# Substitutions in a minibinder against a colicin D immunity domain protein

The starting design is a 94-residue minibinder that lays a five-stranded sheet against a colicin D immunity protein domain-containing protein from Amycolatopsis. All structures and binding outcomes described here are computed predictions, not measurements.

Target sequence, possibly one domain of the protein: MSGDFIVAPPGRVQPPQMLSWMPSRGLLLRVVEFIAGEVADDELSEELHQFTEGGYSYFSLSRYTSGQAEEIMAVVRESLLPAVAEWYPGDDETYDFVTELVDLVKQAQELELIK

Starting design: GMVLIVISIEYDKKGRLVDIVLAVFHQRKVKEYSFKTFKELIKFLIKLIKKLHKQGFTIIAITIKIKRNEEGHLKIQINIFLYNPDEPDPPDDN

Computed backbone of the complex, before any changes:
């Protein structure tokens, strides 16, 4: 089943650029469920749990406020890879695949600073 | 304002079609649709684009990304970007 984590949808000017991570839906949902447990904002946590309970395929940071998106991105940068190492011990391929998401989050932050 | 249509097509390791999903992103809202066949996808997509065109949107870009996921499945992502200069952008939030 298909999954997408959209870090940055395209801007309103050309050429549009999309930053997205394309896992299986199962891995997408596991990542979002982990984030739901890590964020401090209770309303955000509940919305993220509703995403995973709904079994959706498209997760996008553009649906959230800037503060909520930053909280999600902080969990991805700081907490996700250690958790992945626990979930899949010795699975370097999956760890490297999730590292792509961390890199996309870092790239999105750099693009915001270069306005 | 913009509309983004994201089409995701997934094939398993043996090349069998396992998923066709379409999402429409507009004003921070998303709606997902799934299809069993390309015929159903194309029929829906034509209807959707005609509706958006009547609302003042025109296609400004189409991009394609092809990658394998962590299960080795081939993923094809087709992104259709539509723009309406008469629709205001969503408000910024800080």
């Amino acid at each position: 089943m298909s999954g997408d984590f959209i870090v940055a949808p395209p801007g309103r000017v050309q050429p549009p650029q999309m930053l997205s991570w394309m896992p299986s839906r199962g891995l997408l949902l596991r990542v979002v469920e982990f984030i739901a447990g890590e964020v401090a904002d209770d309303e955000l946590s509940e919305e993220l749990h509703q995403f995973t309970e709904g079994g959706y395929s498209y997760f996008s940071l553009s649906r959230y406020t800037s503060g909520q998106a930053e909280e999600i991105m902080a969990v991805v940068r700081e907490s996700l890879l250690p958790a992945v190492a626990e979930w899949y011990p010795g699975d370097d391929e999956t760890y490297d695949f999730v590292t792509e998401l961390v890199d996309l989050v870092k790239q999105a932050q750099e693009l915001e600073l270069i306005k | 304002g913009m509309v983004l249509i994201v089409i995701s097509i997934e094939y398993d390791k043996k090349g069998r079609l396992v998923d066709i999903v379409l999402a429409v992103f507009h004003q921070r809202k998303v709606k997902e649709y799934s299809f069993k066949t390309f015929k159903e996808l194309i029929k829906f997509l034509i209807k959707l684009i005609k509706k958006l065109h009547k609302q003042g949107f025109t296609i400004i870009a189409i991009t394609i990304k092809i990658k394998r996921n962590e299960e080795g499945h081939l993923k094809i992502q087709i992104n259709i970007f539509l723009y309406n200069p008469d629709e205001p952008d969503p408000p910024d939030d800080n």

Binder Val6, Ser8, Val21, Ala23, Phe25 and Glu32, on the first three strands, surround target Tyr58. Binder Glu10 and Asp19 meet the target's N-terminus, while strands 4 and 5 and their connecting loop run past target Met18, Ser20, Met22, Pro23 and Ser24.

## N69M

In the prediction, N69M looks like a large step backward, and the starting design is retained. Binder Asn69, on strand 4, rests against target Pro23, whereas methionine lies against Ser24. Binder Glu71 loses its contact with Ser24, and binder Lys75 its hydrogen bond to the Pro23 backbone, suggesting that the longer side chain displaces its neighbours.

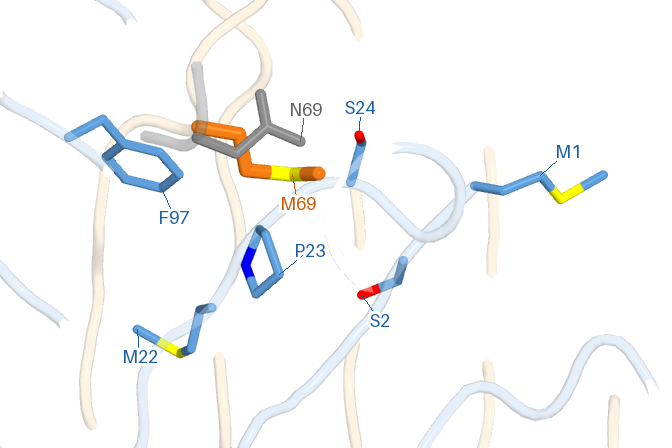
N69M is shown with the old side chain in gray, the new one in orange and target residues, including Pro23 and Ser24, in blue. Only one of the repeated predictions is pictured each time, with dashes for its possible hydrogen bonds; the text counts only contacts that most of the models share.

## L4E/F81K

Predicted affinity falls with L4E/F81K, and the pair is dropped. On strand 5, binder Phe81 covers target Pro10 and Pro16; lysine instead hydrogen bonds to the Pro15 backbone. On strand 1, binder Leu4 grazes target Pro10 and Met18, and glutamate only Met18. Both substitutions bring charge to a nonpolar patch, a plausible cost that cannot be assigned to either alone.

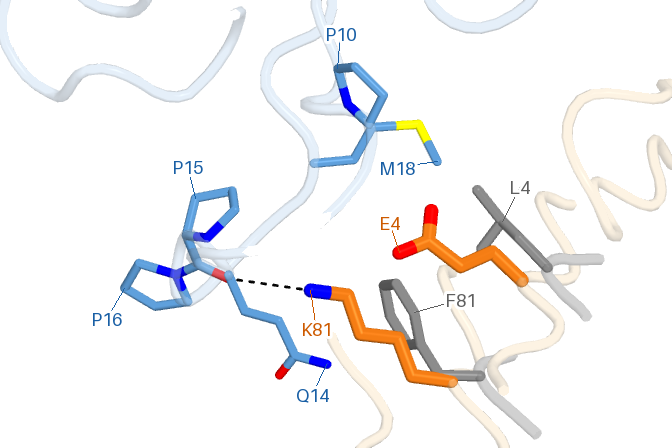
L4E/F81K is shown with target Pro10, Pro15, Pro16 and Met18.

## K67G

Following K67G, the complex is predicted to be more stable, and this variant becomes the best design so far. Binder Lys67, on strand 4, lies against target Met22 and forms a salt bridge with Glu100. Glycine only brushes Met22, and the salt bridge from binder Asp89 to target Arg12 also disappears. These losses do not explain the gain.

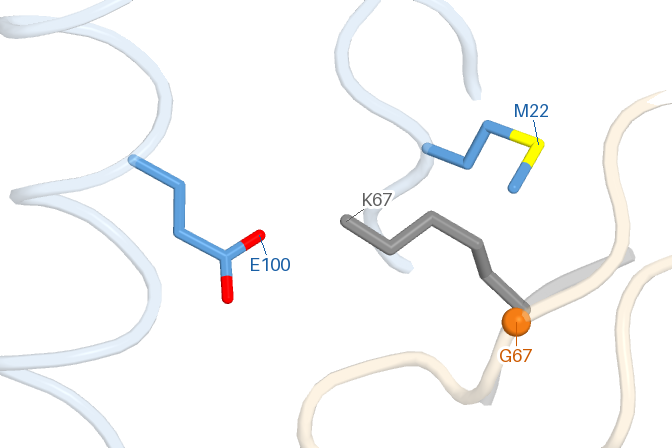
K67G is shown with target Met22 and Glu100.

## E32V/E71T

As modelled, E32V/E71T is a setback relative to the K67G design and is not kept. Binder Glu32, on strand 3, lies along target Tyr56, Ser57 and Tyr58 and hydrogen bonds to the backbone of Ser57 and Tyr58. Valine's side chain cannot make these bonds and touches only Tyr58. Binder loop residue 71 skims target Ser24 before and after, so position 32 is the likelier cause.

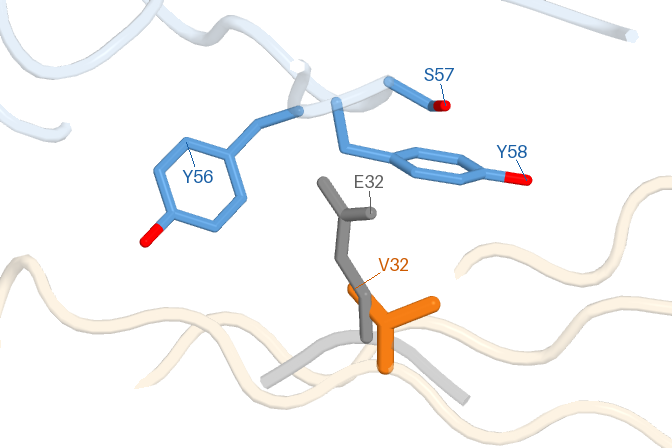
E32V is shown with target Tyr56, Ser57 and Tyr58.

## E32L

Computed affinity is down for E32L, so binder Glu32 stays. Leucine, like valine, retains only the contact with target Tyr58. In both variants, the backbone of binder Val6 loses its hydrogen bond to Tyr58, and binder Asp19 lets go of target Met1 and Ser2. This isolated substitution suggests that glutamate's hydrogen bonds help seat the wider sheet.

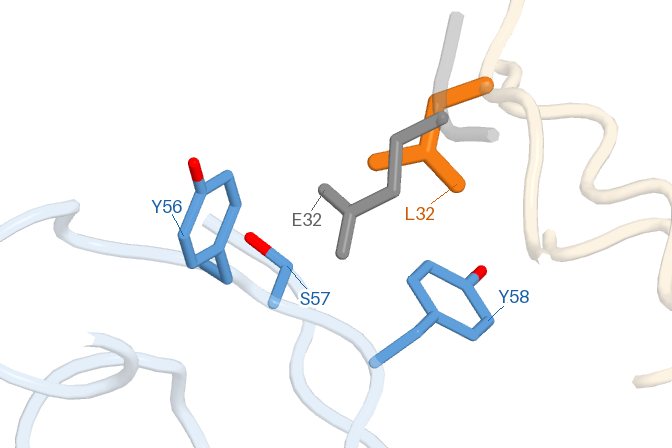
E32L is shown with target Tyr56, Ser57 and Tyr58.

## V21W/A23L

With V21W/A23L, the modelled complex is less stable, and neither substitution is carried forward. On strand 2, binder Val21 touches target Tyr58 and hydrogen bonds to it through its own backbone; tryptophan meets target Asp4 instead. Binder Leu23 keeps alanine's contact with Tyr58, but binder Val6 loses its hold on that residue. The added bulk probably crowds the tyrosine.

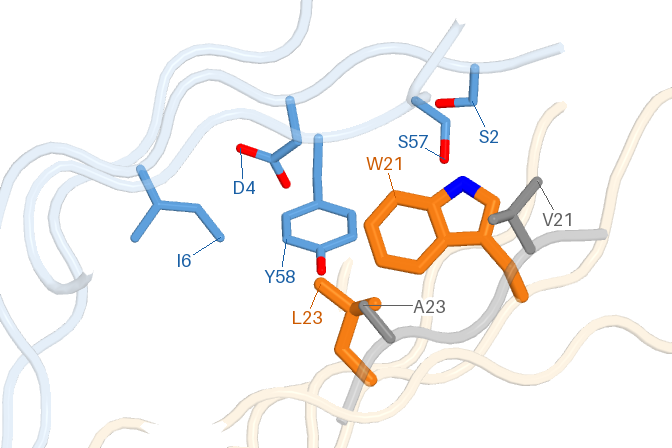
V21W/A23L is shown with target Asp4, Ile6 and Tyr58.

## E32Y/N69Y

The E32Y/N69Y variant looks far worse in the prediction and is discarded. It replaces binder Glu32, bonded to the target backbone at Ser57 and Tyr58, and binder Asn69, beside target Pro23. No reliable arrangement of the complex emerges, so the tyrosines' contacts are unknown, although each position has already suffered from a different substitution made alone.

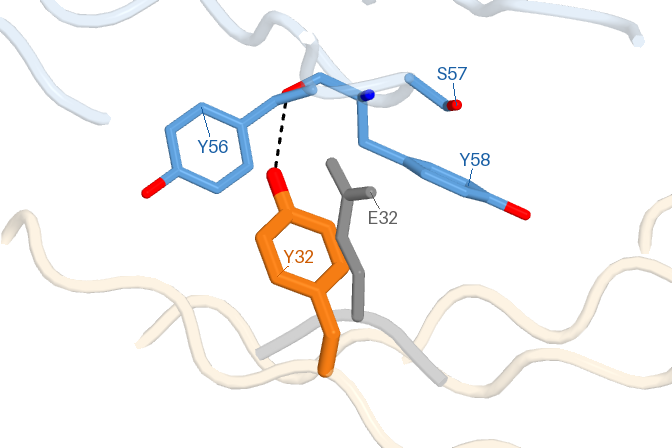
E32Y is shown with target Tyr56, Ser57 and Tyr58.

## E40K/D93N

Predicted affinity is essentially flat for E40K/D93N, leaving K67G the best design so far. Binder position 40, in the helix, makes no lasting target contact with either charge. In the binder's C-terminal loop, Asn93 touches target Thr65 as Asp93 does, consistent with little change.

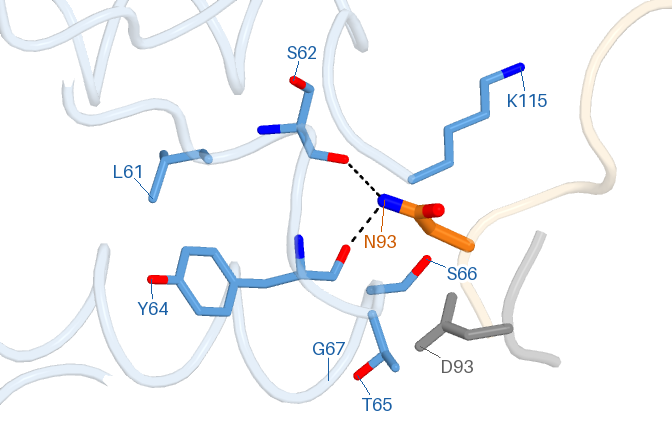
D93N is shown with target Tyr64, Thr65 and Ser66.

## V30F/N69V

After V30F/N69V, the complex is expected to be less stable, and the pair is set aside. On strand 3, binder Val30 touches target Arg63, and phenylalanine adds Phe51 and Tyr56. Binder residue 69, now valine, leaves target Pro23 for Ser2, and the backbones of binder Val6 and Val21 lose their hydrogen bonds to target Tyr58. The new aromatic contacts apparently do not compensate, though either substitution could be responsible.

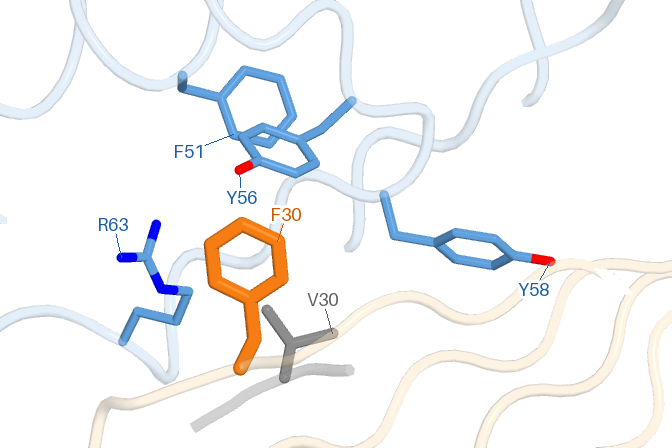
V30F is shown with target Phe51, Tyr56, Tyr58 and Arg63.

## Q77H

Q77H is a predicted step backward and is not adopted. Binder Gln77, on strand 5, hydrogen bonds to target Asp4 and Ser20 while touching Met22. Histidine keeps Asp4 and Met22 but loses Ser20, and the backbone bond from binder Val6 to target Tyr58 also goes. A flexible amide may bridge these polar partners better than a rigid ring.

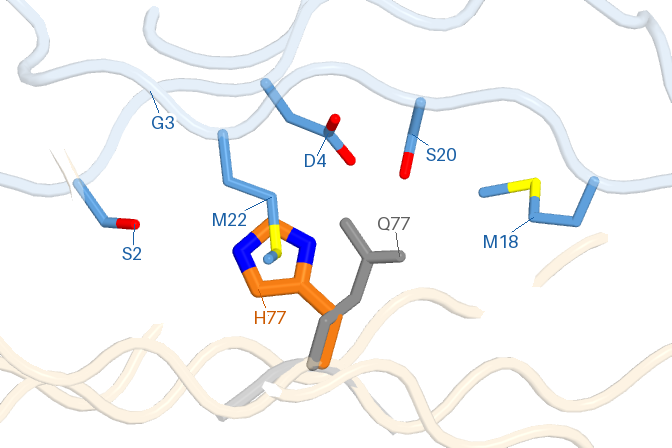
Q77H is shown with target Asp4, Ser20 and Met22.

## E71K/K75R

Computed affinity rises with E71K/K75R, which joins K67G in the best design so far. On strand 5, binder Arg75 keeps lysine's contacts with target Ser2 and Met22 and its hydrogen bond to the Gly3 backbone. It gives up hydrogen bonds to Ser2 and the backbone of Met22 and Pro23, but gains a salt bridge with target Asp4.

In the loop, binder Lys71 settles against target Ser24, which glutamate only skims. Hydrogen bonds also appear from binder Ser8 to target Asp4, and from binder Glu10 and Asp19 to target Ser2. Pairing arginine's broad, charged tip with Asp4 may steady the target's N-terminus, but the contributions of the substitutions are not separated.

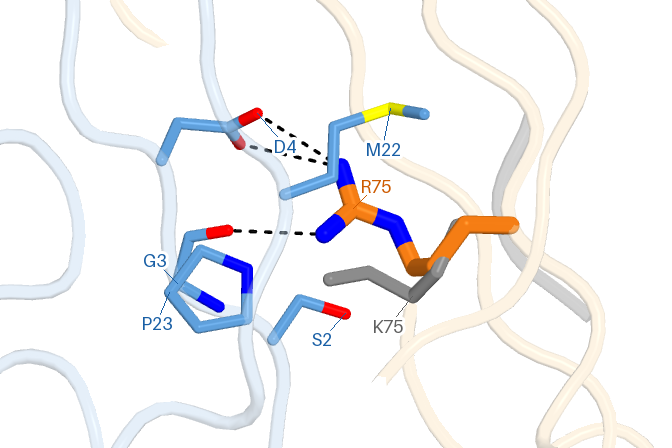
K75R is shown with target Ser2, Gly3, Asp4 and Met22.

## N69F

Following N69F, the predicted complex is far less stable than that of K67G/E71K/K75R, so binder Asn69 remains. Asparagine sits against target Pro23, whereas the phenylalanine variant cannot be placed on the target with confidence. Taken with N69M, this suggests that the site suits a compact polar residue.

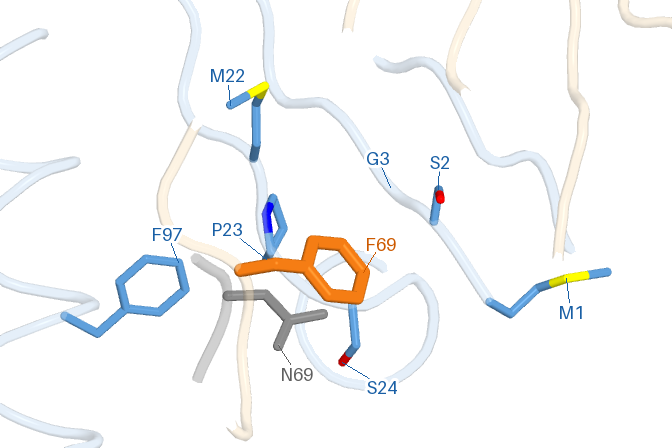
N69F is shown with target Ser2, Pro23 and Ser24.

## D19F/F81S

In the model, D19F/F81S looks like a major setback, and it is dropped. Binder Asp19, on strand 2, touches target Met1 and hydrogen bonds to Ser2; phenylalanine finds no steady partner. Binder Ser81 trades the ring's contacts with target Pro10, Pro16 and Met18 for a hydrogen bond to the Pro10 backbone. The binder shifts, its Leu22 and Val24 meeting target Tyr58 as its Val6 departs. Removing a polar and a nonpolar anchor together may let the sheet slide.

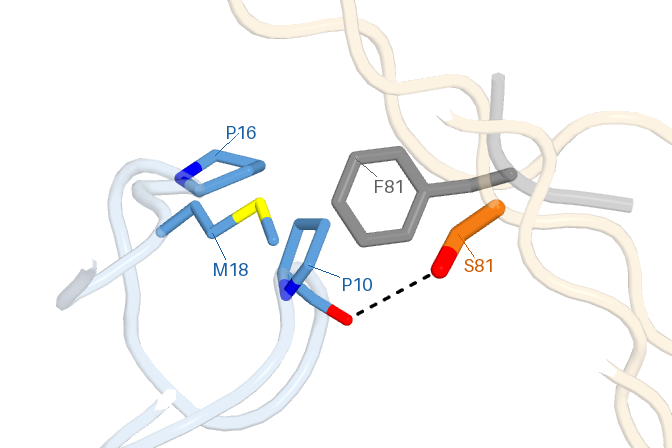
F81S is shown with target Pro10, Pro16 and Met18.

## R28I/D93E

Expected affinity is about level for R28I/D93E, and the best design so far stands. Binder loop residue 28 only grazes target Ser62 and Arg63 in either form. Binder Asp93 here touches target Thr65 and hydrogen bonds to Ser66, while glutamate makes no persistent contact, suggesting that this tail contributes little.

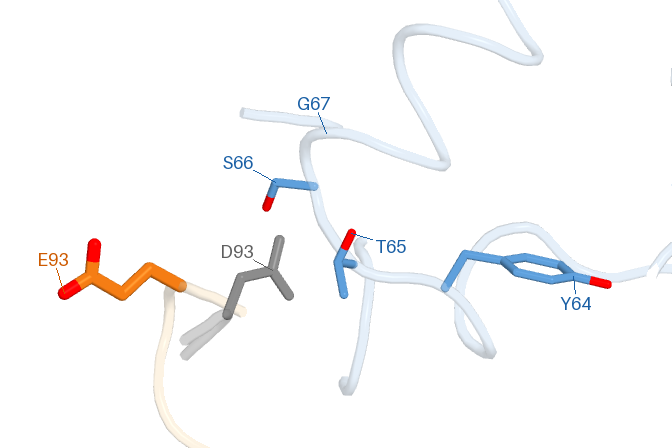
D93E is shown with target Thr65 and Ser66.

## E32I

With E32I, the computed complex is less stable, and binder Glu32 is again retained. Isoleucine touches target Tyr58 but loses Tyr56, Ser57 and the hydrogen bonds to the target backbone. Binder Phe25 also parts from target Ile6. As with valine and leucine, nonpolar contact seems a poor replacement for a hydrogen bond acceptor.

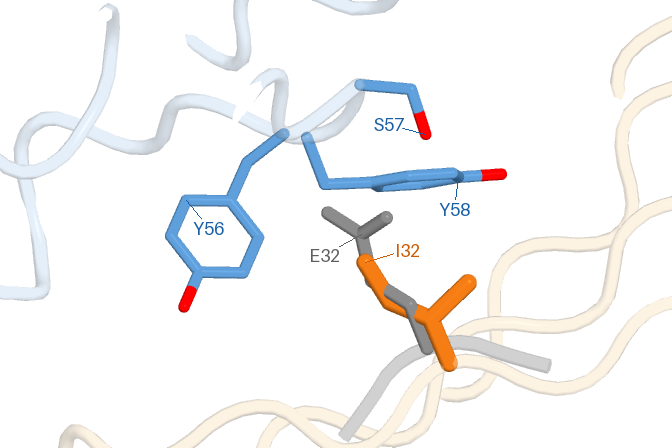
E32I is shown with target Tyr56, Ser57 and Tyr58.

## K65F/E70T

K65F/E70T is predicted to be a large step backward and is not kept. Binder Lys65, on strand 4, hydrogen bonds to the backbone of target Ser20 and touches Met22. Binder Glu70, in the following loop, hydrogen bonds to target Ser24 and lies against Leu27 and Phe97. The variant has no dependable placement; losing these long polar side chains may be why, but neither is tested alone.

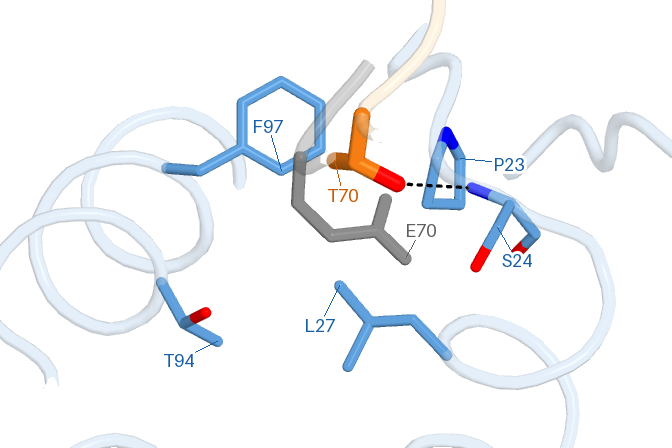
E70T is shown with target Ser24, Leu27 and Phe97.

## K67G/E71K/K75R and the target's preferences

The best design overall carries K67G/E71K/K75R. It is predicted to bind far better than the starting design, with a confidently modelled interface.

Final design: GMVLIVISIEYDKKGRLVDIVLAVFHQRKVKEYSFKTFKELIKFLIKLIKKLHKQGFTIIAITIKIGRNEKGHLRIQINIFLYNPDEPDPPDDN

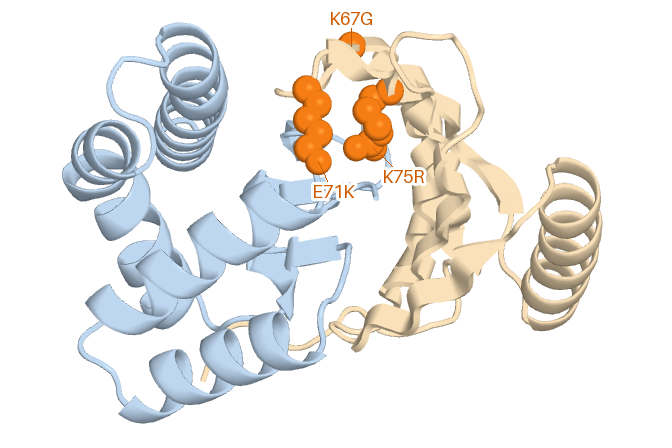
The final complex is shown with the target in pale blue, the binder in pale orange and the substituted side chains as orange spheres.

The predictions favor a sheet that fits closely around target Tyr58, using small side chains at binder positions 6, 8, 21 and 23, with Phe25 alongside and Glu32 bonded to the target backbone. Nearer the target's N-terminus they favor polar partners: binder Glu10 and Asp19 at target Ser2, and binder Gln77 between target Asp4 and Ser20. Binder Arg75, paired with target Asp4, is favored in combination with Lys71. Glycine is preferred to lysine at binder position 67, and asparagine to every replacement tried at 69. Paired substitutions also support, less directly, keeping binder Phe81 on the target's proline patch and retaining binder Lys65 and Glu70.

The predictions disfavor nonpolar or aromatic replacements at binder positions 32 and 69, added bulk at 21 and 23 together, and charge at 4 and 81 together. The substitutions tried at binder positions 28, 40 and 93 make little predicted difference.